# Mutating an antibody against a DUF1659 protein

The target was a DUF1659 domain-containing protein from *Caldicellulosiruptor owensensis*.

Target (residues unprefixed): MPAKPLTGSLQLKLENGTTSTGRIRFKTLSYDIKPNAQDVDVYQVGQAIASLQSKPLYTIIRSNNFELLY

Starting Fv (heavy chain H: and light chain L:, each numbered sequentially): VH: DVQLVESGGGLVQPGGSRKLSCSASGFNFRVYIMHWVRQAPEKGLEWVAYIIGLTDTAYYADTVKGRFTISRDDPKNTLFLQMTSLRSEDTAMYYCVRADLNLYGMLSMFWGQGTTLTVSS VL: DIVMTQATSSVPVTPGESVSISCRSSKSLLNAYGQNHLYWFLQRPGQSPQLLIYRASNRASGVPDRFSGSGSGTAFTLTISRLEAEDVGVYYCMQYTIDSVTFGAGTKLELK

Predicted complex (target, then binder):
Amino acid sequence: MPAKPLTGSLQLKLENGTTSTGRIRFKTLSYDIKPNAQDVDVYQVGQAIASLQSKPLYTIIRSNNFELLY
Amino acid sequence: DVQLVESGGGLVQPGGSRKLSCSASGFNFRVYIMHWVRQAPEKGLEWVAYIIGLTDTAYYADTVKGRFTISRDDPKNTLFLQMTSLRSEDTAMYYCVRADLNLYGMLSMFWGQGTTLTVSS
Amino acid sequence: DIVMTQATSSVPVTPGESVSISCRSSKSLLNAYGQNHLYWFLQRPGQSPQLLIYRASNRASGVPDRFSGSGSGTAFTLTISRLEAEDVGVYYCMQYTIDSVTFGAGTKLELK
């Protein structure tokens, strides 16, 4: 049975200082994205959002969700 | 070539509602941040709202929050501005704008021709 | 919203002069990459705004070198050296961040 794609998420991890032990703290921004969007398009949107931020971009993460149909 | 064509302006009474449209062509509309910017006859430029592609996350100027809604129909390459509780201060030329900011801070802007909204008794 | 203030609304000018236009923001526009999210535009009568300066100090493509931007954080200046008649119009400073886009009220340059 095929899995049905659901709304996914686009996450931006921004550097937000360091802990007392020197580990990088992160601020994560999360946006719902359409399930059929291409990775190259999602990445371009992530970069556009990052361009508007005051904190440095660490990474862009895409998460996908699926409904299992049986 | 990038083209942005606004429509839906005209005369509206105070307290009324109006929906502006912008037809976009010449680019992959769904990945670009799209804006509405207005200019009143005796005032300068005022940003109204923008909407992020693929996510449909929107941001509004304080002067329009709660009254205006920006939206997009990516399959139809169309941007919208739904306006309610209109005031005389909303009288302006309304522009559809694509504003591209990259990680290097370079900005490119593309403006439509504008559509005029007049809010008057 | 971040407030952008251009204290001077109009400046009478003569070709050949140097003129400076000030802009202040209510919050720092400097990001973690050392970039100021500050942009300068010229709107000539009957035309769309033209981008002159991006990131406070960088000329946009095709903009003559008589235009220069300076400043950082909350205070910015556009300087026009050896002003030409075609430089008249309304100059706007603008900030562009995730939460908002804000223009200054504009500074009009007009020939004496």

Every structure, and every gain, loss or tie in binding, was computed rather than measured.

## Mutant 1

The mutations were H:leucine 101 to serine, L:tyrosine 33 to phenylalanine and L:tyrosine 96 to lysine. H:Leu101 had contacted Ser51, L:Tyr33 Pro56 and Leu57, and L:Tyr96 Leu52.

Our model suggested that they hindered recognition, so the starting design remained the template. H:Ser101 met Ala48 and L:Lys96 met Leu52, while L:Phe33 lost the hydrogen bond to Leu57's backbone. That loss, or placing a charge against leucine, may have hurt.

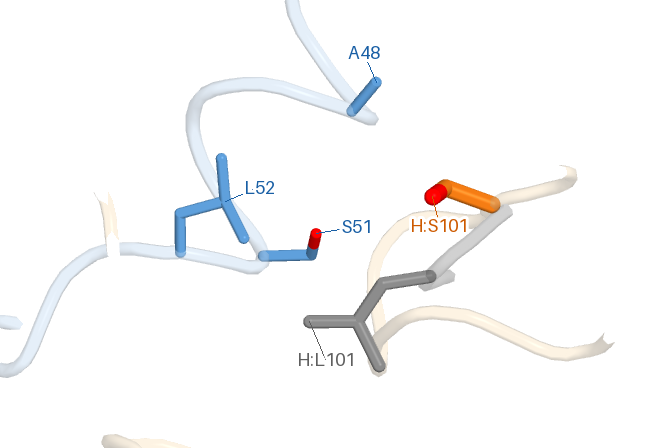
H:leucine 101 to serine near Ala48, Ser51 and Leu52, with the old side chain gray, the new one orange and target residues blue. These views use one predicted model apiece and draw its polar contacts as dashes; a bond that most other predictions lack is treated as absent in the text.

## Mutant 2

L:alanine 32 to serine changed a residue that lay against Lys55 and Pro56 and shared a backbone hydrogen bond with Ser54.

The model expected binding to hold, and the template stayed. L:Ser32 only grazed Ser54, suggesting that alanine's contacts mattered little.

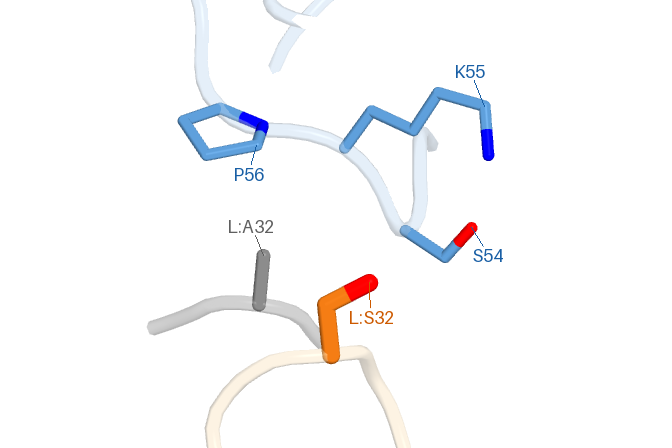
L:alanine 32 to serine beside Ser54, Lys55 and Pro56.

## Mutant 3

This mutant combined H:aspartate 56 to tryptophan, H:leucine 103 to tyrosine and L:isoleucine 98 to tyrosine. H:Asp56 had formed a salt bridge with Lys34, H:Leu103 had touched Ala50 and Ser51, and L:Ile98 Leu52 and Gln53.

The predicted outcome was a far looser binder, which was discarded. It could not be placed reliably on the target, perhaps because three new aromatic side chains crowded the interface.

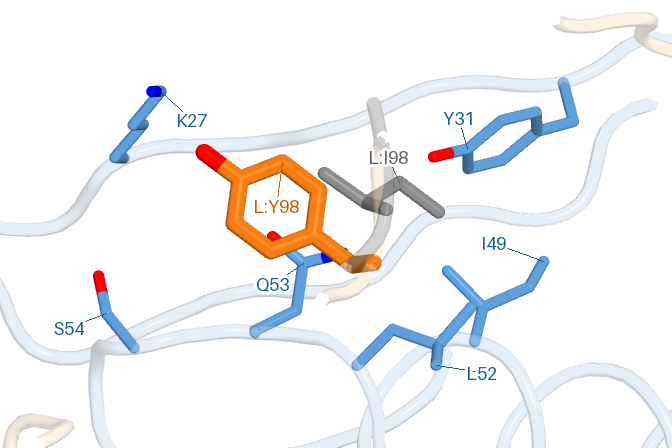
L:isoleucine 98 to tyrosine, laid onto the template's pose near Tyr31, Ile49, Leu52 and Gln53.

## Mutant 4

L:tyrosine 96 to phenylalanine removed the hydroxyl from a ring resting on Leu52.

Versus the template, this mutant was predicted to be the stronger binder, and replaced it. L:Phe96 still met Leu52, H:Leu103 reached Leu57, and L:His37 bonded to Ser51's backbone, although H:Leu101 left Ser51. A wholly nonpolar ring probably suited Leu52 better.

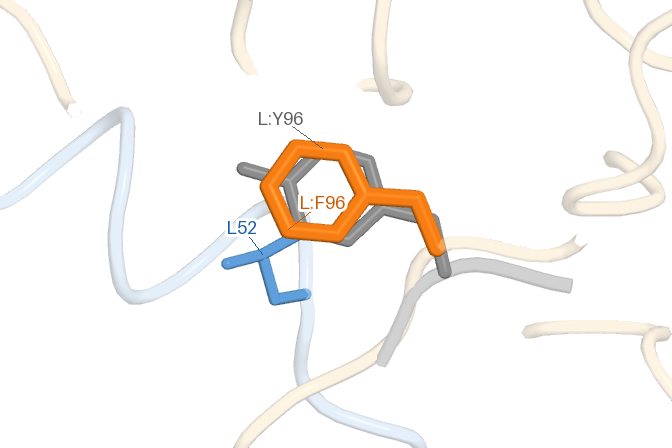
L:tyrosine 96 to phenylalanine beside Leu52.

## Mutant 5

Next came H:isoleucine 33 to lysine, H:leucine 54 to phenylalanine and H:aspartate 56 to asparagine. H:Ile33 had brushed Ala48 and Leu52, H:Leu54 had contacted Lys34, Ala37, Asp41, Val42 and Val45, and H:Asp56 had paired with Lys34.

Modelled with the target, the mutant seemed a much weaker binder and was dropped. No dependable complex emerged. Added charge and bulk against the helix's nonpolar residues, or the missing salt bridge, could have been responsible.

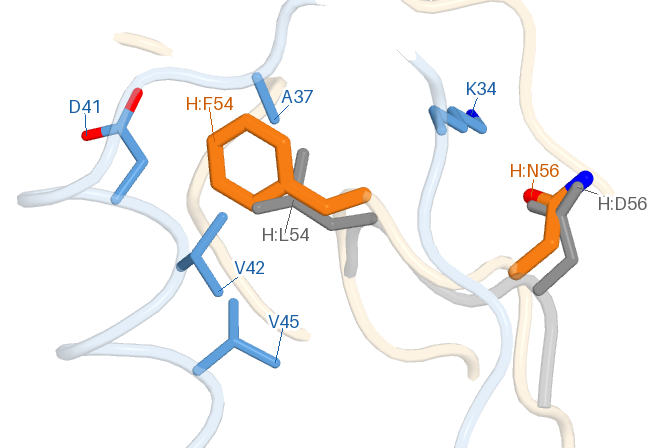
H:leucine 54 to phenylalanine and H:aspartate 56 to asparagine, laid onto the template's pose near Lys34, Asp41, Val42 and Val45.

## Mutant 6

H:leucine 101 to tryptophan enlarged a side chain lying against Ala48 and Leu52.

With this mutation, binding was expected to be poorer, so leucine stayed. H:Trp101 kept both contacts and added Ser51, but backbone hydrogen bonds from H:Asn102, L:Ala32 and L:Ile98 disappeared. The large ring may have pushed neighbouring loops out of position.

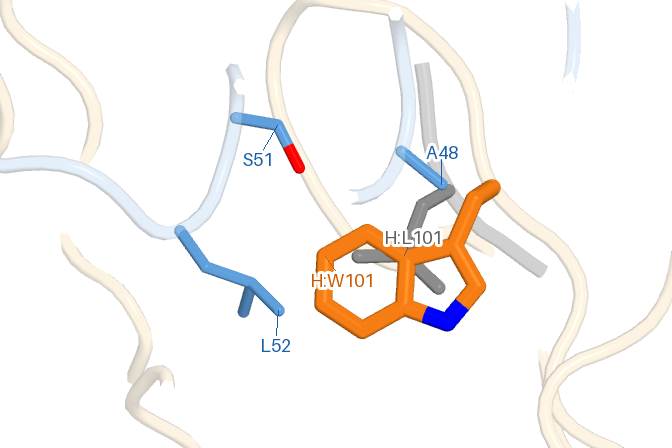
H:leucine 101 to tryptophan beside Ala48, Ser51 and Leu52.

## Mutant 7

The mutations were H:tyrosine 50 to methionine, H:threonine 55 to arginine and L:alanine 32 to glutamine. H:Tyr50 had grazed Leu52, H:Thr55 had rested on Tyr31, and L:Ala32 had contacted Ser54 through Pro56.

Our model suggested that they greatly hindered recognition, and none was kept. The binding geometry was uncertain, though a long, charged arginine may have fitted poorly beside Tyr31.

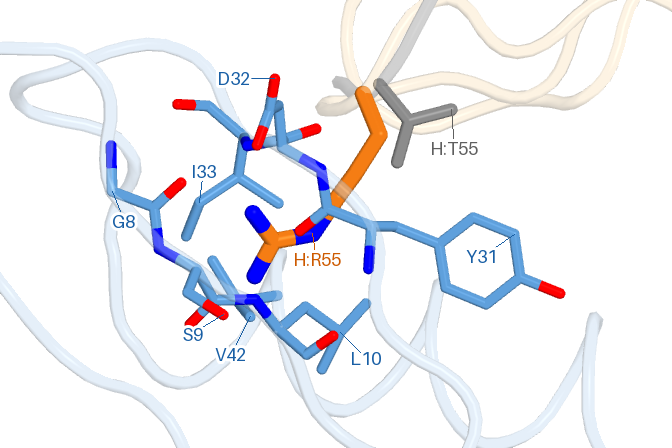
H:threonine 55 to arginine, laid onto the template's pose near Leu10, Tyr31, Asp32 and Ile33.

## Mutant 8

L:isoleucine 98 to phenylalanine altered a residue that touched Leu52 and Gln53 and bonded to Leu52 backbone to backbone.

The model expected binding to fall sharply, and the template stood. L:Phe98 additionally reached Tyr31 and Ile49, but H:Asn102 and L:His37 lost hydrogen bonds to Ser51, as did L:Tyr33 to Leu57. The extra packing apparently came at the expense of the surrounding fit.

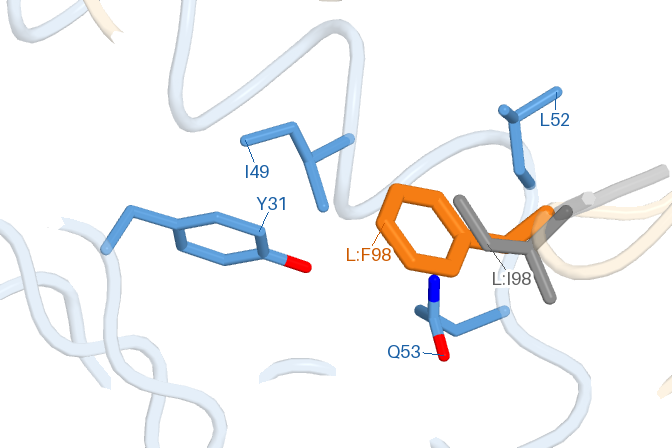
L:isoleucine 98 to phenylalanine among Tyr31, Ile49, Leu52 and Gln53.

## Mutant 9

This mutant joined H:threonine 55 to valine, L:asparagine 31 to arginine and L:isoleucine 98 to leucine. H:Thr55 had met Tyr31, L:Asn31 had skimmed Ser51, Gln53 and Ser54, and L:Ile98 had held Leu52 and Gln53.

The predicted outcome was a tighter binder, which became the template. H:Val55 lay against Tyr31, L:Arg31 against Ser54 and L:Leu98 against Leu52, although backbone bonds to Lys34, Leu52 and Ser54 were lost. Valine, shaped like threonine but nonpolar, may have suited Tyr31's ring, but its effect was not isolated.

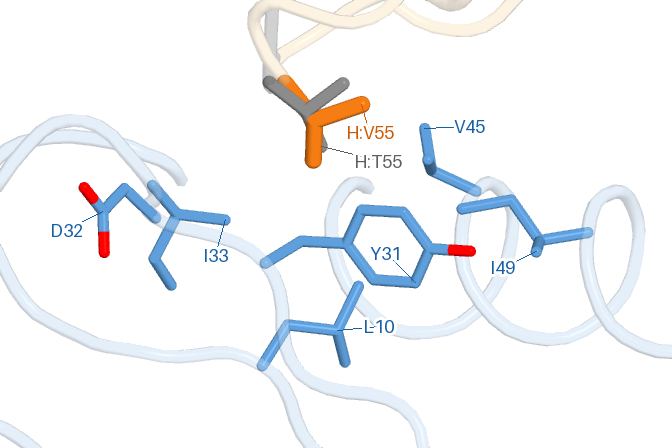
H:threonine 55 to valine near Leu10, Tyr31, Ile33, Val45 and Ile49.

## Mutant 10

L:tyrosine 33 to asparagine replaced a residue that leaned on Pro56 and hydrogen-bonded to Leu57's backbone.

Versus the template, this was predicted to be the weaker binder, so tyrosine stayed. L:Asn33 made no lasting contact, probably because it was too short to reach Leu57 and had no ring to cover the proline.

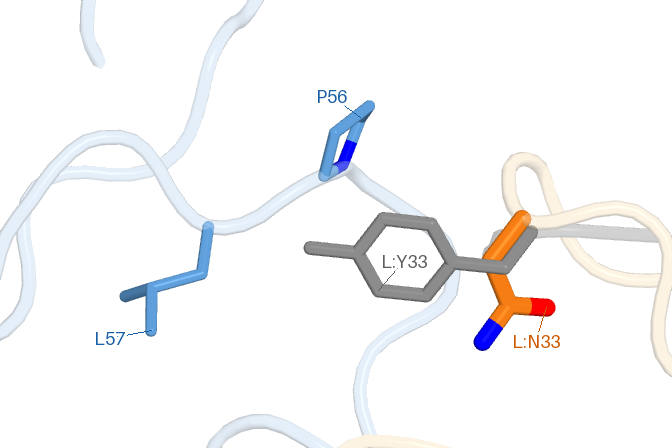
L:tyrosine 33 to asparagine beside Pro56 and Leu57.

## Mutant 11

The mutations were H:aspartate 100 to glutamate, H:leucine 103 to proline and H:methionine 106 to arginine. Only H:Leu103 had consistently touched the target, at Leu57.

Modelled in the complex, the mutant seemed a weaker binder and was set aside. H:Pro103 met Gln47 and Ser51 instead, and H:Asn102 lost its backbone bond to Ser51. Proline's rigid backbone may have reshaped the loop, though the other mutations could also have contributed.

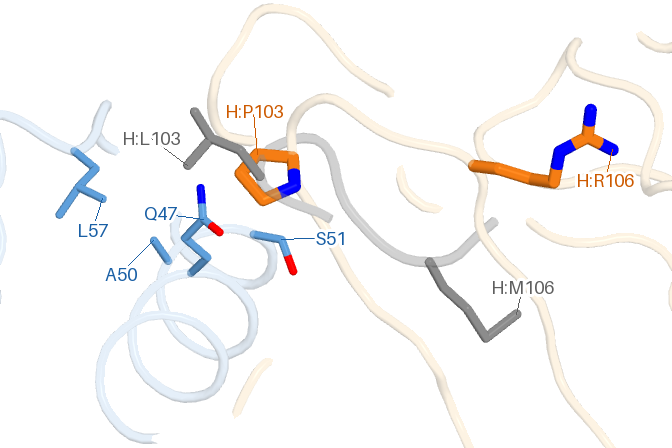
H:leucine 103 to proline and H:methionine 106 to arginine, with Gln47, Ala50, Ser51 and Leu57.

## Mutant 12

H:arginine 30 to methionine accompanied H:threonine 57 to valine and H:aspartate 100 to glutamate. H:Arg30 had formed a salt bridge with Asp41, H:Thr57 had grazed Tyr31, and H:Asp100 had lacked a stable target partner.

With these mutations, binding was expected to be better, and all entered the template. H:Met30 lay against Ala37 and Asp41, H:Val57 settled on Tyr31, and H:Leu54 shifted its packing toward Ile33. H:Glu100 stayed unengaged. Added nonpolar contact plausibly outweighed the lost salt bridge.

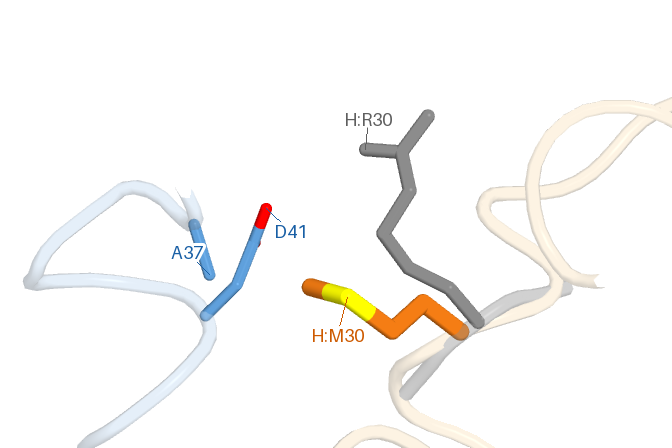
H:arginine 30 to methionine beside Ala37 and Asp41.

## Mutant 13

H:methionine 106 to arginine was now tried alone, at a position without persistent target contact.

The model expected binding to fall, so methionine remained. H:Arg106 did not engage the target either, and the mixed packing changes elsewhere offered no clear explanation.

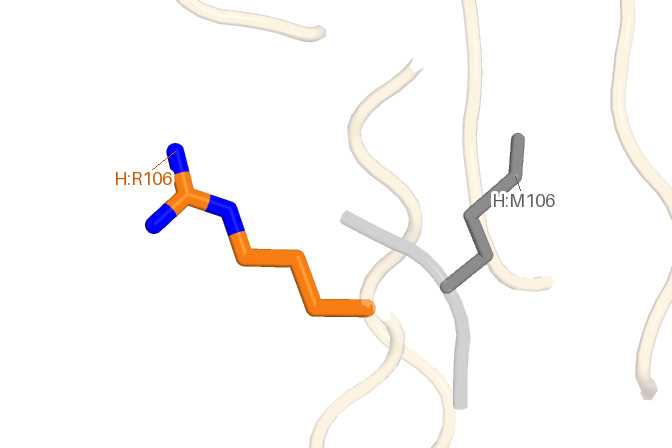
H:methionine 106 to arginine, with no target residue near enough to draw.

## Mutant 14

This mutant carried H:tyrosine 32 to glutamine, H:glycine 53 to isoleucine and L:arginine 31 to leucine. H:Tyr32 had made no stable contact, H:Gly53 had brushed Val45, and L:Arg31 had rested on Ser54.

The predicted outcome was a tighter binder, which became the template. Neither new heavy-chain residue engaged the target, and H:Met30 lost its contacts. However, L:Leu31 spanned Leu52, Gln53 and Ser54, while L:His37 and L:Leu98 regained bonds to the Ser51 and Leu52 backbones. A closer light-chain fit was a plausible cause, though no mutation was tested alone.

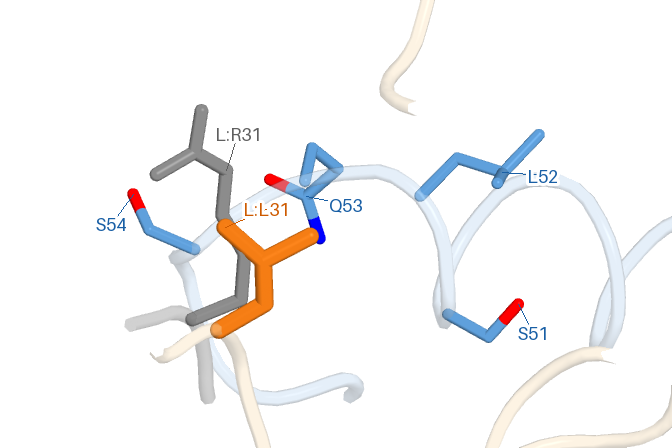
L:arginine 31 to leucine beside Ser51, Leu52, Gln53 and Ser54.

## Mutant 15

The mutations were H:isoleucine 52 to threonine, H:glycine 105 to glutamate and L:tyrosine 33 to glutamine. H:Ile52 had contacted Ile49, H:Gly105 had skimmed Ser51, and L:Tyr33 had held Pro56 and Leu57.

Our model suggested that they severely hindered recognition, and the template stayed. No trustworthy arrangement was found. Losing L:Tyr33 probably contributed, as in mutant 10, and the added polarity near the helix may have compounded it.

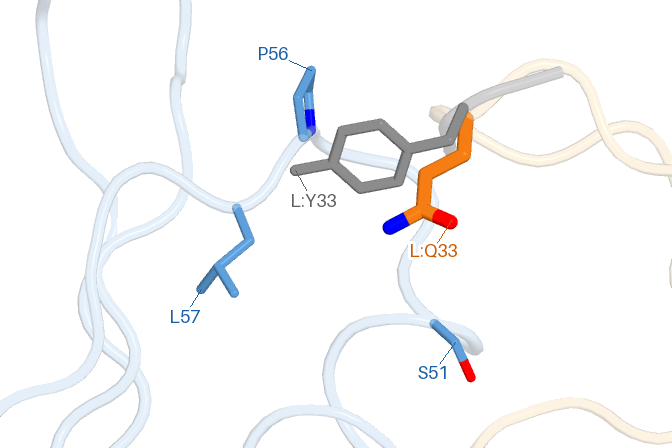
L:tyrosine 33 to glutamine, laid onto the template's pose near Ser51, Pro56 and Leu57.

## What the predictions favored

Mutant 14 was the best design, predicted to bind far better than the start: VH: DVQLVESGGGLVQPGGSRKLSCSASGFNFMVQIMHWVRQAPEKGLEWVAYIIILVDVAYYADTVKGRFTISRDDPKNTLFLQMTSLRSEDTAMYYCVRAELNLYGMLSMFWGQGTTLTVSS VL: DIVMTQATSSVPVTPGESVSISCRSSKSLLLAYGQNHLYWFLQRPGQSPQLLIYRASNRASGVPDRFSGSGSGTAFTLTISRLEAEDVGVYYCMQFTLDSVTFGAGTKLELK

It had acquired H:Met30, H:Gln32, H:Ile53, H:Val55, H:Val57, H:Glu100, L:Leu31, L:Phe96 and L:Leu98.

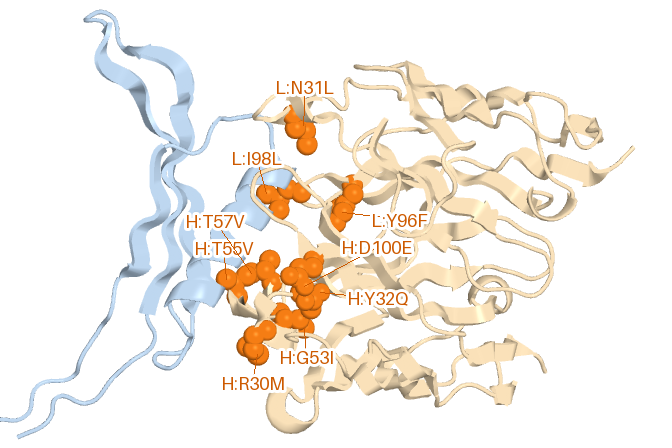
The final complex, with the target pale blue, the binder pale orange and mutated side chains as orange spheres.

The predictions favored nonpolar side chains around Leu52, at the end of the target's helix: L:Phe96, the only improvement tested alone, with L:Leu31, L:Leu98 and H:Leu101. Aliphatic H:Val31, H:Ile52 and H:Leu54 covered more of the helix, H:Leu103 spanned Gln47 and Leu57, and compact H:Val55 and H:Val57 met Tyr31 on the strand.

The favored design also kept hydrogen bonds from H:Asn102 and L:His37 to Ser51, from L:Leu98 to Leu52, and from L:Tyr33 to Leu57, with that tyrosine's ring on Pro56. Polar H:Asn28 and acidic H:Asp74 paired with Asp41 and Lys34, respectively.

The predictions argued against replacing L:Tyr33, putting arginine at H:106, or placing bulky aromatics at H:101 or L:98, where extra packing came with lost hydrogen bonds nearby.